Client: The target is a methylated-DNA--protein-cysteine methyltransferase from an unclassified candidate division Zixibacteria organism, possibly one domain of it. The binder is a 71-residue minibinder.
Target sequence: MVFYHTIINSPVGKLYALKTNSGLRLLTFSKKEFDSQLKKLEIKNEKFKKDKKHFSKLKKELKTYFSGKEVKFSERLDLSYGTEFQKKVWKQMKKIPYGQKRTYRWLAQRLGDSKGARAVGNACGANPFSIIIPCHRVIREDGNLGGYAGGVWIKKKLLKLEAQV
Starting binder sequence: QYSSEELLAAAAGMSPDQLQKFAQMLIFYSGASGDEEVQREVMSFLSSPEFLQLFLRFWDEDDDDDDEFDQ

Computed backbone of the complex, before any changes:
């Protein structure tokens, strides 16, 4: 299996992407997370190479997104490494409409409130697919943004971009 | 102190890498000012359609030199 990777320069920061022919494995603003994933591949003796050709469709959809338009991302997402709880959280986050925000408490309630807002927050922070799974749309009850991969400024810009129109 | 038009004019000739550094500089200096109005104006500018179009102008024209084949 060959892993392909690239860096996508965006108006809000560098996006680091990793995929195989089976689907997208990572899309993150976090260089630290990206470097960690590449290191894991190296340790496992997996083949990986820089190849932006495998990301042309993703780049096109991201261009539309950064132009201030809602996008239905078509990339297949490989979620196989997530826990059952993480997958449930990510699936609910994906339902948050473009341009809207929800709280961590709202999200916990959708999941039956079994683990509370803190556990939901941890799962949101483990989101491997920035933008596509919209963890930037989840905020604290008091209106504080909380954290975000690559820095809170990126979360602010994504929310502002989606509030246009 | 700069208007949105002056900031756009300053940014108009920049590459995508330069635009990212320019945006980071604006964020840094707005934070150092401690002035909430300045910070709000910077966020508005960096999120404006005009600034985004400057960045997106070169989106599809990325340097093919970065697309080296594995030897």
């Amino acid at each position: 299996m060959v892993f392909y990777h690239t860096i996508i320069n965006s108006p809000v920061g560098k996006l680091y992407a990793l995929k195989t022919n089976s689907g997208l494995r990572l899309l993150t603003f976090s260089k630290k997370e990206f470097d960690s994933q590449l290191k894991k591949l190296e340790i496992k003796n997996e083949k990986f190479k820089k190849d932006k050709k495998h990301f042309s469709k993703l780049k096109k959809e991201l261009k539309t997104y950064f132009s201030g338009k809602e996008v239905k991302f078509s990339e297949r997402l490989d979620l196989s490494y997530g826990t059952e709880f993480q997958k449930k959280v990510w699936k609910q986050m994906k339902k948050i409409p473009y341009g809207q925000k929800r709280t961590y408490r709202w999200l916990a309630q959708r999941l039956g409130d079994s683990k509370g807002a803190r556990a939901v927050g941890n799962a949101c922070g483990a989101n491997p697919f920035s933008i596509i799974i919209p963890c930037h749309r989840v905020i604290r009850e008091d209106g504080n943004l909380g954290g975000y991969a690559g820095g809170v400024w990126i979360k602010k810009k994504l929310l502002k971009l989606e509030a246009q129109v | 102190q700069y208007s949105s038009e002056e900031l756009l004019a300053a940014a108009a000739g920049m590459s995508p890498d330069q635009l990212q550094k320019f945006a980071q500089m604006l964020i840094f200096y707005s934070g150092a000012s401690g002035d909430e109005e300045v910070q709000r104006e910077v966020m508005s500018f960096l999120s404006s359609p005009e600034f985004l179009q400057l960045f997106l102008r070169f989106w599809d024209e990325d340097d093919d030199d970065d697309d080296e084949f594995d030897q």

Consultant: Everything said here about structure and binding comes from a structure prediction model; these are plausible estimates, and no experiment stands behind them.

Client: The first mutant has two mutations in the binder's fourth helix: glycine in place of Leu52 and alanine in place of Leu56. How does it fare?

Consultant: The modelled interface deteriorates, so the starting design remains the baseline. Neither the baseline nor the mutant is placed on the target with confidence, so no contact can be compared. Both mutations remove greasy side chain, and glycine also tends to loosen helices, which may be why the prediction worsens. The two changes can't be separated.

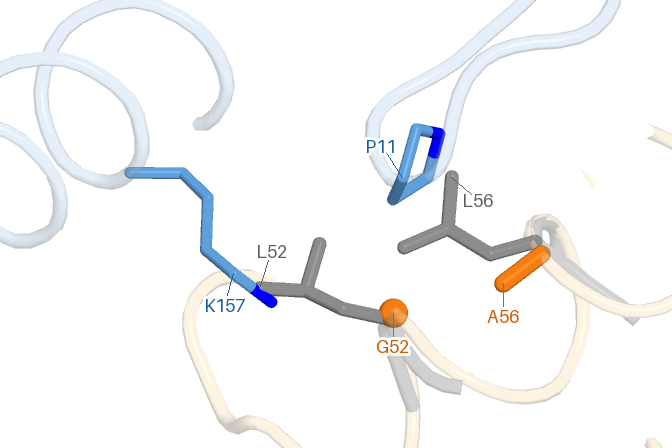
Glycine in place of Leu52 and alanine in place of Leu56, near the target's Pro11 and Lys157, with old side chains gray, new ones orange, target residues blue, and the old binder laid onto the new pose. These views use one predicted model apiece and draw its polar contacts as dashes; the text counts only contacts that most of the models share.

Client: Next, asparagine in place of Gln20 on helix 2, with leucine in place of Met43 on helix 3.

Consultant: This mutant is predicted to strengthen binding and becomes the baseline, carrying both mutations. The old side chains have no reliable contacts to compare. In the new model, the binder's Leu43 lies against the target's Trp153, Lys156 and Lys157, while Asn20 only grazes Asn9, Ser10, Gly13 and Lys14. Leucine is a compact, greasy partner for a tryptophan and the carbon chains of lysines, which plausibly helps, though the pair was changed together.

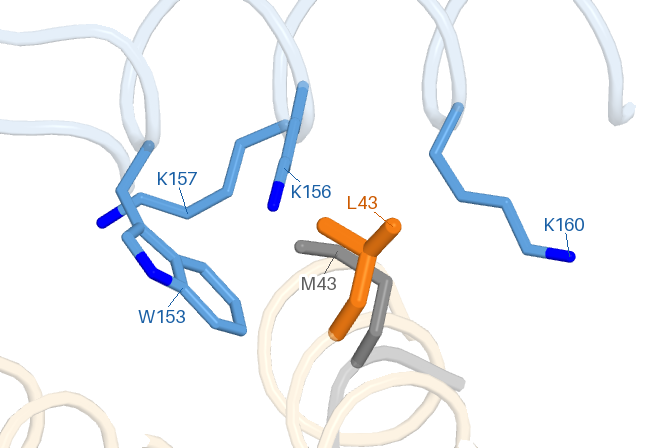
Leucine in place of Met43, shown with the target's Trp153, Lys156, Lys157 and Lys160.

Client: What about aspartate in place of Gly31, also on helix 2?

Consultant: The modelled interface improves, and Asp31 joins the baseline. Gly31 has no lasting contact with the target. Asp31 rests on the target's Trp153 and hydrogen-bonds to it. As this is the only mutation, the gain belongs to it, and the likely reason is simple: glycine has no side chain to offer, whereas aspartate brings a polar one that can pair with the tryptophan.

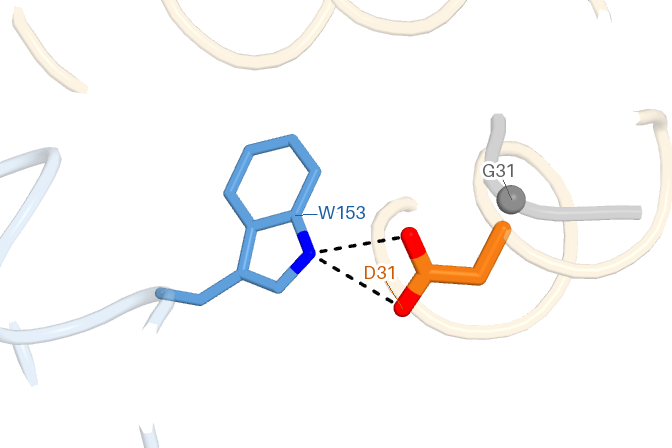
Aspartate in place of Gly31, shown with the target's Trp153.

Client: Then tyrosine in place of Ser30, next door on helix 2, and tryptophan in place of Glu68 in the C-terminal loop.

Consultant: Together they are predicted to weaken binding, and the baseline stays as it is. Ser30 has only a glancing contact with the target's Trp153; Tyr30 hydrogen-bonds to Lys156 instead. Meanwhile the binder's Asp31 loses its hydrogen bond to Trp153. Position 68 has no steady contact before or after. Perhaps the bulkier Tyr30 disturbs its neighbour, but the paired mutations leave that open.

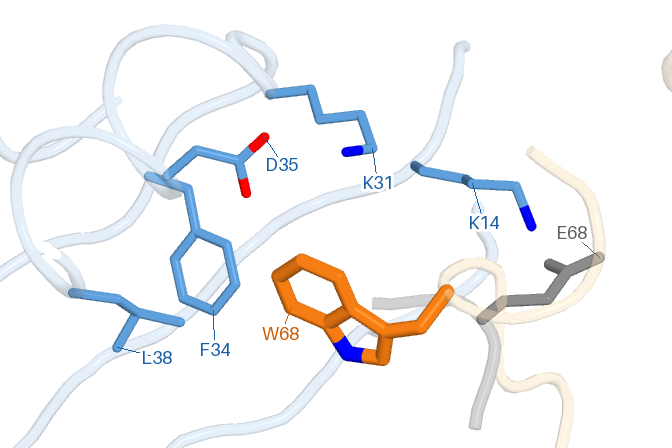
Tryptophan in place of Glu68, shown with the target's Lys14, Lys31, Phe34, Asp35 and Leu38.

Client: The next mutant puts two acids on helix 3: glutamate in place of Gln39 and aspartate in place of Ser44.

Consultant: The modelled interface improves, and both acids enter the baseline. Gln39 touches Trp153 only lightly; Glu39 settles against it and forms a salt bridge with the target's Lys156. Ser44 has a slight contact with Lys160, which Asp44 turns into a salt bridge. Ser30 also gains contact with Trp153, while the binder's Pro16 loses its contact with Asn9. Negative charges facing lysines are a natural explanation, shared between the two mutations.

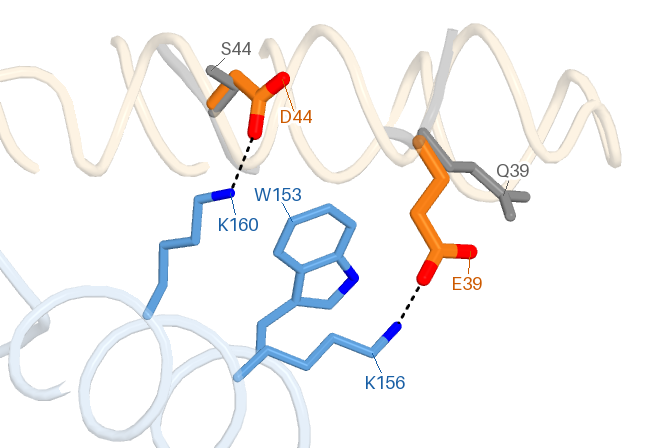
Glutamate in place of Gln39 and aspartate in place of Ser44, shown with the target's Trp153, Lys156 and Lys160.

Client: Now asparagine in place of Ser47 on helix 3, with isoleucine in place of Phe55 on helix 4.

Consultant: Binding is predicted to weaken sharply, so neither mutation is kept. Asn47 still sits against the target's Lys160, and its backbone gains a hydrogen bond to Gln164. Phe55 covers Ser10 and Pro11, but Ile55 reaches only Pro11. Elsewhere, Glu39 gains contact with Lys156 and the binder's Asp64 loses Lys52. Losing the broad aromatic ring at position 55 may matter, yet these modest contact changes don't fully explain so large a drop.

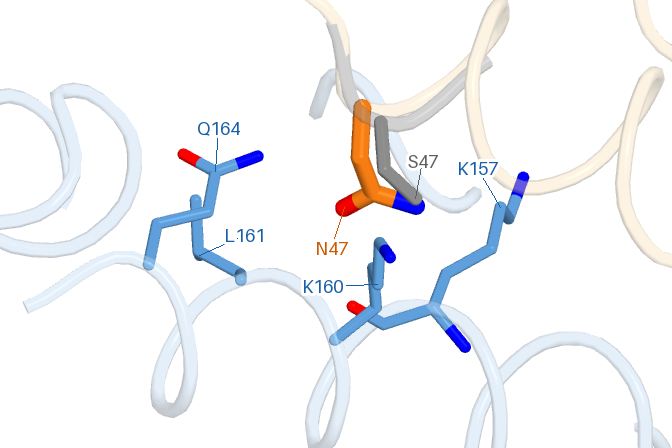
Asparagine in place of Ser47, shown with the target's Lys157, Lys160, Leu161 and Gln164.

Client: Back to the two acids on helix 3: aspartate in place of Glu39 and valine in place of Asp44.

Consultant: The modelled interface deteriorates, and the baseline keeps Glu39 and Asp44. Asp39 has just a light contact with the target's Trp153 and no salt bridge with Lys156. Val44 only brushes Lys160, where Asp44 forms a salt bridge. Ser30 also loses its contact with Trp153. The likely cost is lost charge pairing: aspartate is shorter than glutamate, and valine has no charge at all. How much each contributes is unknown.

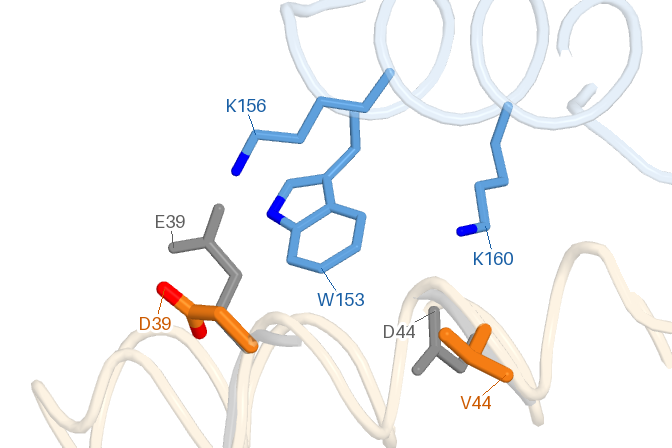
Aspartate in place of Glu39 and valine in place of Asp44, shown with the target's Trp153, Lys156 and Lys160.

Client: Does serine in place of Ile27 on helix 2, together with tyrosine in place of Phe55 on helix 4, change anything?

Consultant: Yes, this mutant is predicted to weaken binding, and it is set aside. The contacts at both sites survive: Ser27 still meets the target's Trp153, as Ile27 does, and Tyr55 still covers Ser10 and Pro11. Glu39 gains contact with Lys156, and Asp64 loses Lys52. Serine is smaller and more polar than isoleucine, so it probably gives the tryptophan a poorer greasy surface, but the contacts don't settle which mutation does the harm.

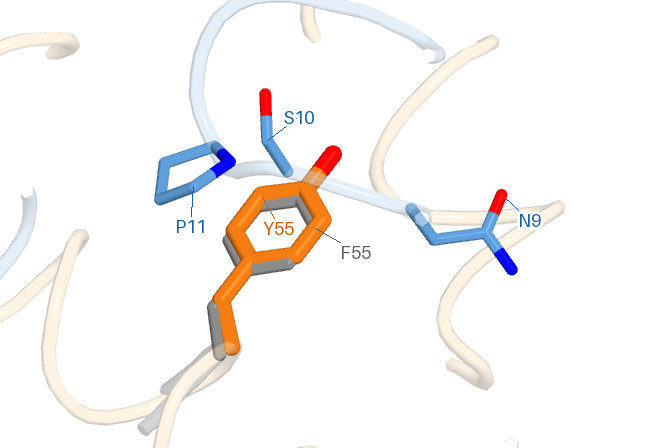
Tyrosine in place of Phe55, shown with the target's Asn9, Ser10 and Pro11.

Client: Position 55 again, this time alone: asparagine in place of Phe55.

Consultant: The modelled interface deteriorates badly, and Phe55 stays in the baseline. In the baseline it lies against the target's Ser10 and Pro11. With Asn55 the model no longer settles on a dependable placement for the binder, so there are no new contacts to read. Here a single mutation carries the whole effect. The probable reason is that a small polar side chain can't replace a large greasy ring beside a proline.

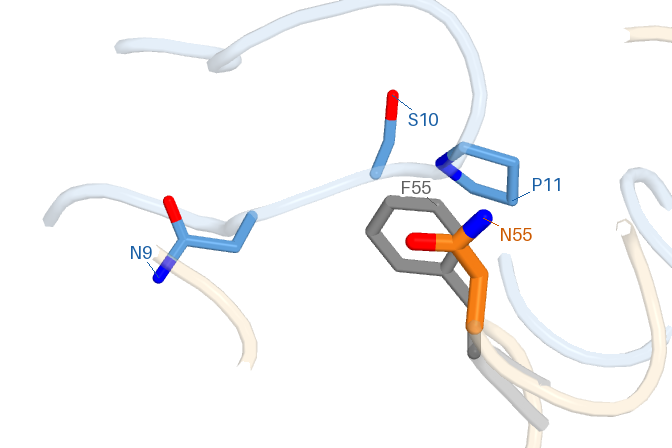
Asparagine in place of Phe55, laid onto the earlier design's pose, with the target's Asn9, Ser10 and Pro11.

Client: And glutamine in place of Phe55, paired with aspartate in place of Glu39?

Consultant: That pair is predicted to weaken binding, so the baseline is unchanged. Gln55 makes polar contacts, hydrogen-bonding to the backbone of the target's Pro11 and to Lys157, and still touches Pro11, but it loses Ser10. Asp39 keeps the salt bridge with Lys156 and gives up Trp153. Ser30 and Val42 also lose contact with that tryptophan, and Asp31 swaps its hydrogen bond there for a salt bridge with Lys156. Leu56 gains Pro11. New polar bonds apparently don't make up for lost contact around Trp153, though the cause can't be pinned on one mutation.

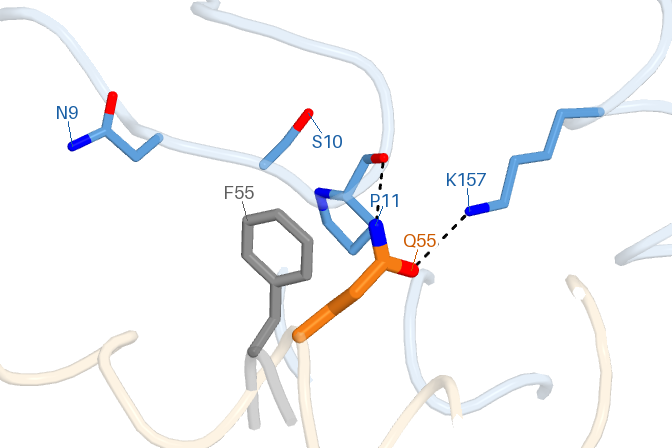
Glutamine in place of Phe55, shown with the target's Asn9, Ser10, Pro11 and Lys157.

Client: What does isoleucine in place of Leu52 do on helix 4?

Consultant: It is predicted to strengthen binding, and Ile52 becomes part of the baseline. Both side chains rest on the target's Pro11, and no other contact changes noticeably. Leucine and isoleucine are similarly greasy and the same size, differing only in where they branch. A better fit is possible, but the contacts don't explain the gain.

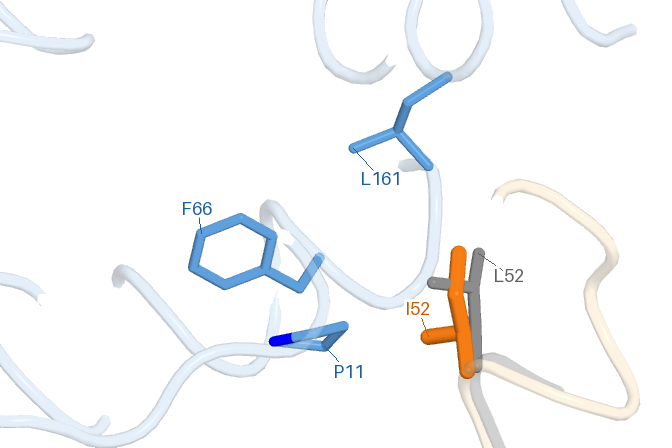
Isoleucine in place of Leu52, shown with the target's Pro11, Phe66 and Leu161.

Client: Now two acid swaps in the C-terminal loop: glutamate in place of Asp62 and aspartate in place of Glu68.

Consultant: The predicted binding stays about level, so the baseline stands. Asp62 lightly touches the target's Lys52, while Glu62 forms a salt bridge with Lys59. Glu68 has no steady contact, and Asp68 only skims Lys50. Both mutations keep the negative charge, which may be why little changes; one extra salt bridge in the model brings no visible gain.

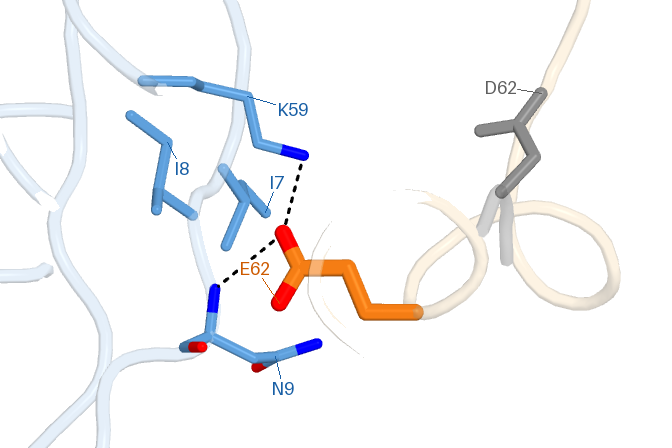
Glutamate in place of Asp62, with the old binder laid onto the new pose and the target's Ile7, Ile8, Asn9 and Lys59.

Client: Threonine in place of Ser47 on helix 3, with alanine in place of Asp63 in the loop?

Consultant: The modelled interface improves, and both mutations are carried forward. Ser47 sits against the target's Lys160; Thr47 does too and adds Lys157. The backbone at 47 keeps its hydrogen bond to Gln164. Asp63 only grazes Lys52, and Ala63 has no steady contact. Leu43 also gains Lys160, and Leu56 gains Lys63. Threonine's extra methyl group plausibly adds greasy contact with the lysine chains, but the paired mutations share the credit.

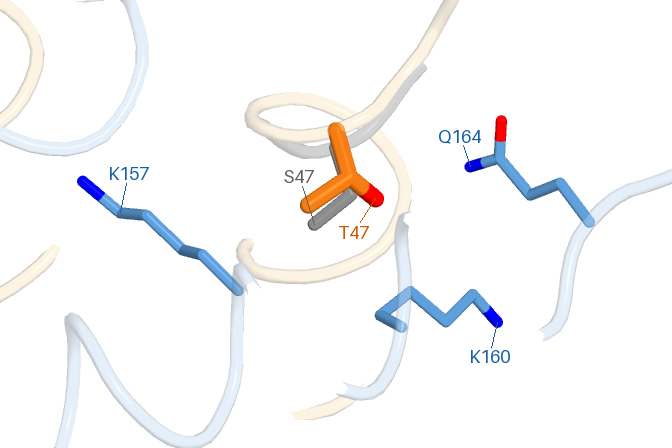
Threonine in place of Ser47, shown with the target's Lys157, Lys160 and Gln164.

Client: Glutamate in place of Asp62 comes up again, now by itself.

Consultant: It makes no real difference, and Asp62 stays. In this baseline Asp62 already contacts the target's Lys52 and forms a salt bridge with it, and Glu62 does exactly the same. Presumably either acid is long enough to answer that lysine.

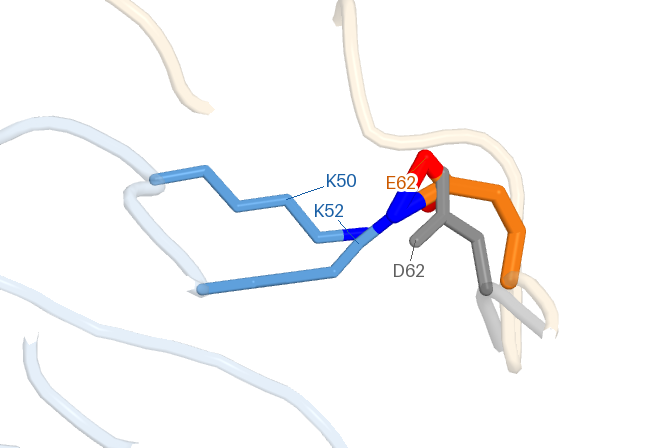
Glutamate in place of Asp62, shown with the target's Lys50 and Lys52.

Client: How about arginine in place of Asn20 on helix 2 and aspartate in place of Phe69 near the C-terminus?

Consultant: The prediction is essentially flat, and the baseline keeps Asn20 and Phe69. Asn20 hydrogen-bonds to the target's Asn9. Arg20 loses that bond and lies against Lys14, another positive charge. Position 69 has no steady contact either way. Like charges should repel, so a loss would be no surprise; the contacts don't explain why none appears.

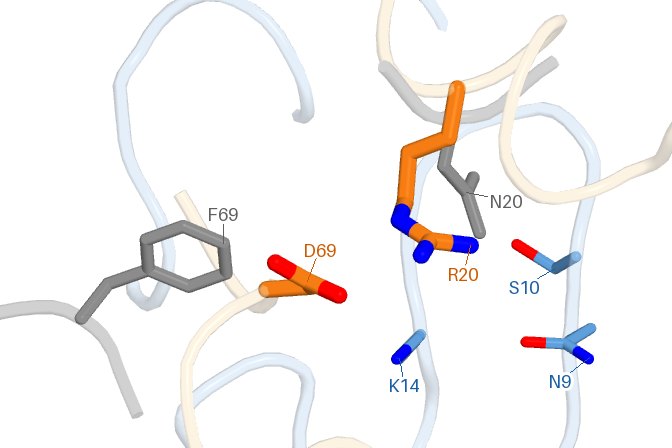
Arginine in place of Asn20 and aspartate in place of Phe69, shown with the target's Asn9, Ser10 and Lys14.

Client: Next, alanine in place of Ser30 on helix 2 and isoleucine in place of Trp59 in the loop after helix 4.

Consultant: Predicted binding barely moves, and neither mutation is adopted. Trp59 spreads over the target's Ile8, Ser10, Lys59, Leu62, Lys63 and Phe66 and hydrogen-bonds to the backbone of Lys59. Ile59 keeps only Leu62 and Lys63. Ala30 holds on to Trp153, as Ser30 does, and Asp31 gains contact with it. So many lost contacts at 59 would suggest a weaker interface, and nothing in the modelled contacts shows why the prediction holds.

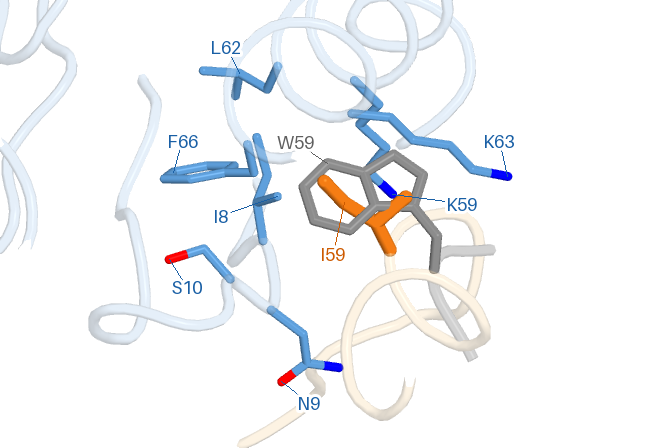
Isoleucine in place of Trp59, shown with the target's Ile8, Asn9, Ser10, Lys59, Leu62, Lys63 and Phe66.

Client: And two alanines on helix 4, in place of Gln53 and Phe55?

Consultant: This mutant comes out roughly equal to the baseline, which is left alone. Position 53 has no steady contact with either residue. Phe55 lies against the target's Ser10 and Pro11; Ala55 keeps only Pro11. Alanine is small but still nonpolar, which may be why it is tolerated here when asparagine isn't in the earlier baseline. The altered background and the paired mutation keep that comparison loose.

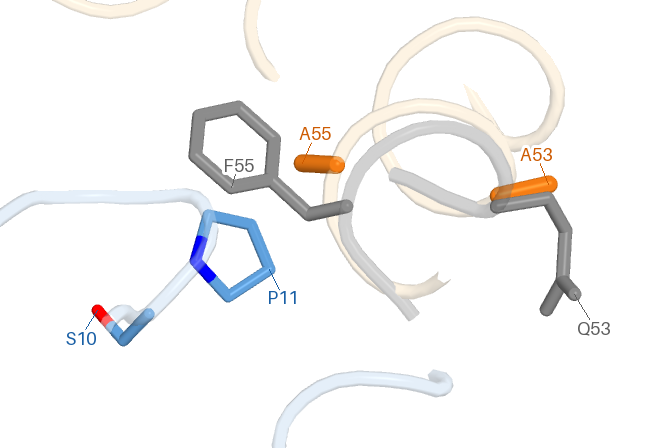
Alanine in place of Phe55 and of Gln53, shown with the target's Ser10 and Pro11.

Client: Which design is best overall, then?

Consultant: It is the baseline that includes threonine at 47 and alanine at 63. It also carries Asn20, Asp31, Glu39, Leu43, Asp44 and Ile52. Its modelled interface is far better than the starting design's, and the model now places it on the target with confidence.
Final binder sequence: QYSSEELLAAAAGMSPDQLNKFAQMLIFYSDASGDEEVEREVLDFLTSPEFIQLFLRFWDEDADDDDEFDQ

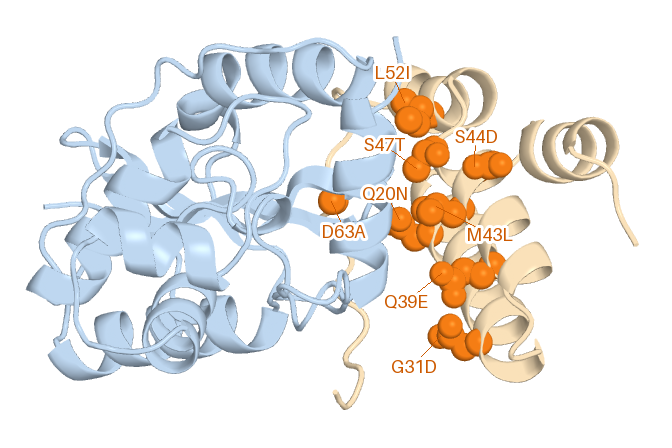
The whole final complex, with the target pale blue, the binder pale orange, and the side chains that differ from the start as orange spheres.

Client: What does this target want from a binder?

Consultant: The predictions favor a greasy core ringed by negative charge. The target's Trp153 is one centre: Ile27, Ser30, Asp31, Glu39, Val42 and Leu43 all meet it. Asp31 has the clearest support, since it improves the model alone. At 30, a small residue looks sufficient; tyrosine appears only in a weaker pair.

The lysines around that tryptophan call for acids. Glu39 pairs with Lys156 and Asp44 with Lys160. Glutamate looks preferable to aspartate at 39, though both tests of aspartate include a second mutation. At 62, either acid serves equally well. At 47, threonine looks better than serine, again with a partner mutation involved.

Client: And the other side of the interface?

Consultant: Helix 4 needs nonpolar side chains facing the target's Pro11. Isoleucine at 52 is favored on its own evidence. At 55, phenylalanine is the safe choice, and asparagine is the clearest thing to avoid; alanine passes in the later baseline, so the ring may not be essential there. Leu56 lies against Lys63 and Ser67 and is best left greasy, though its only test comes with a second mutation. Trp59 makes the broadest contact, yet isoleucine there, tested alongside alanine at 30, brings no clear loss in the prediction, so contact count alone is a poor guide.

Overall, the predictions favor keeping acids opposite the lysines and greasy residues against Trp153 and Pro11, and they warn against trading those greasy contacts for polar ones.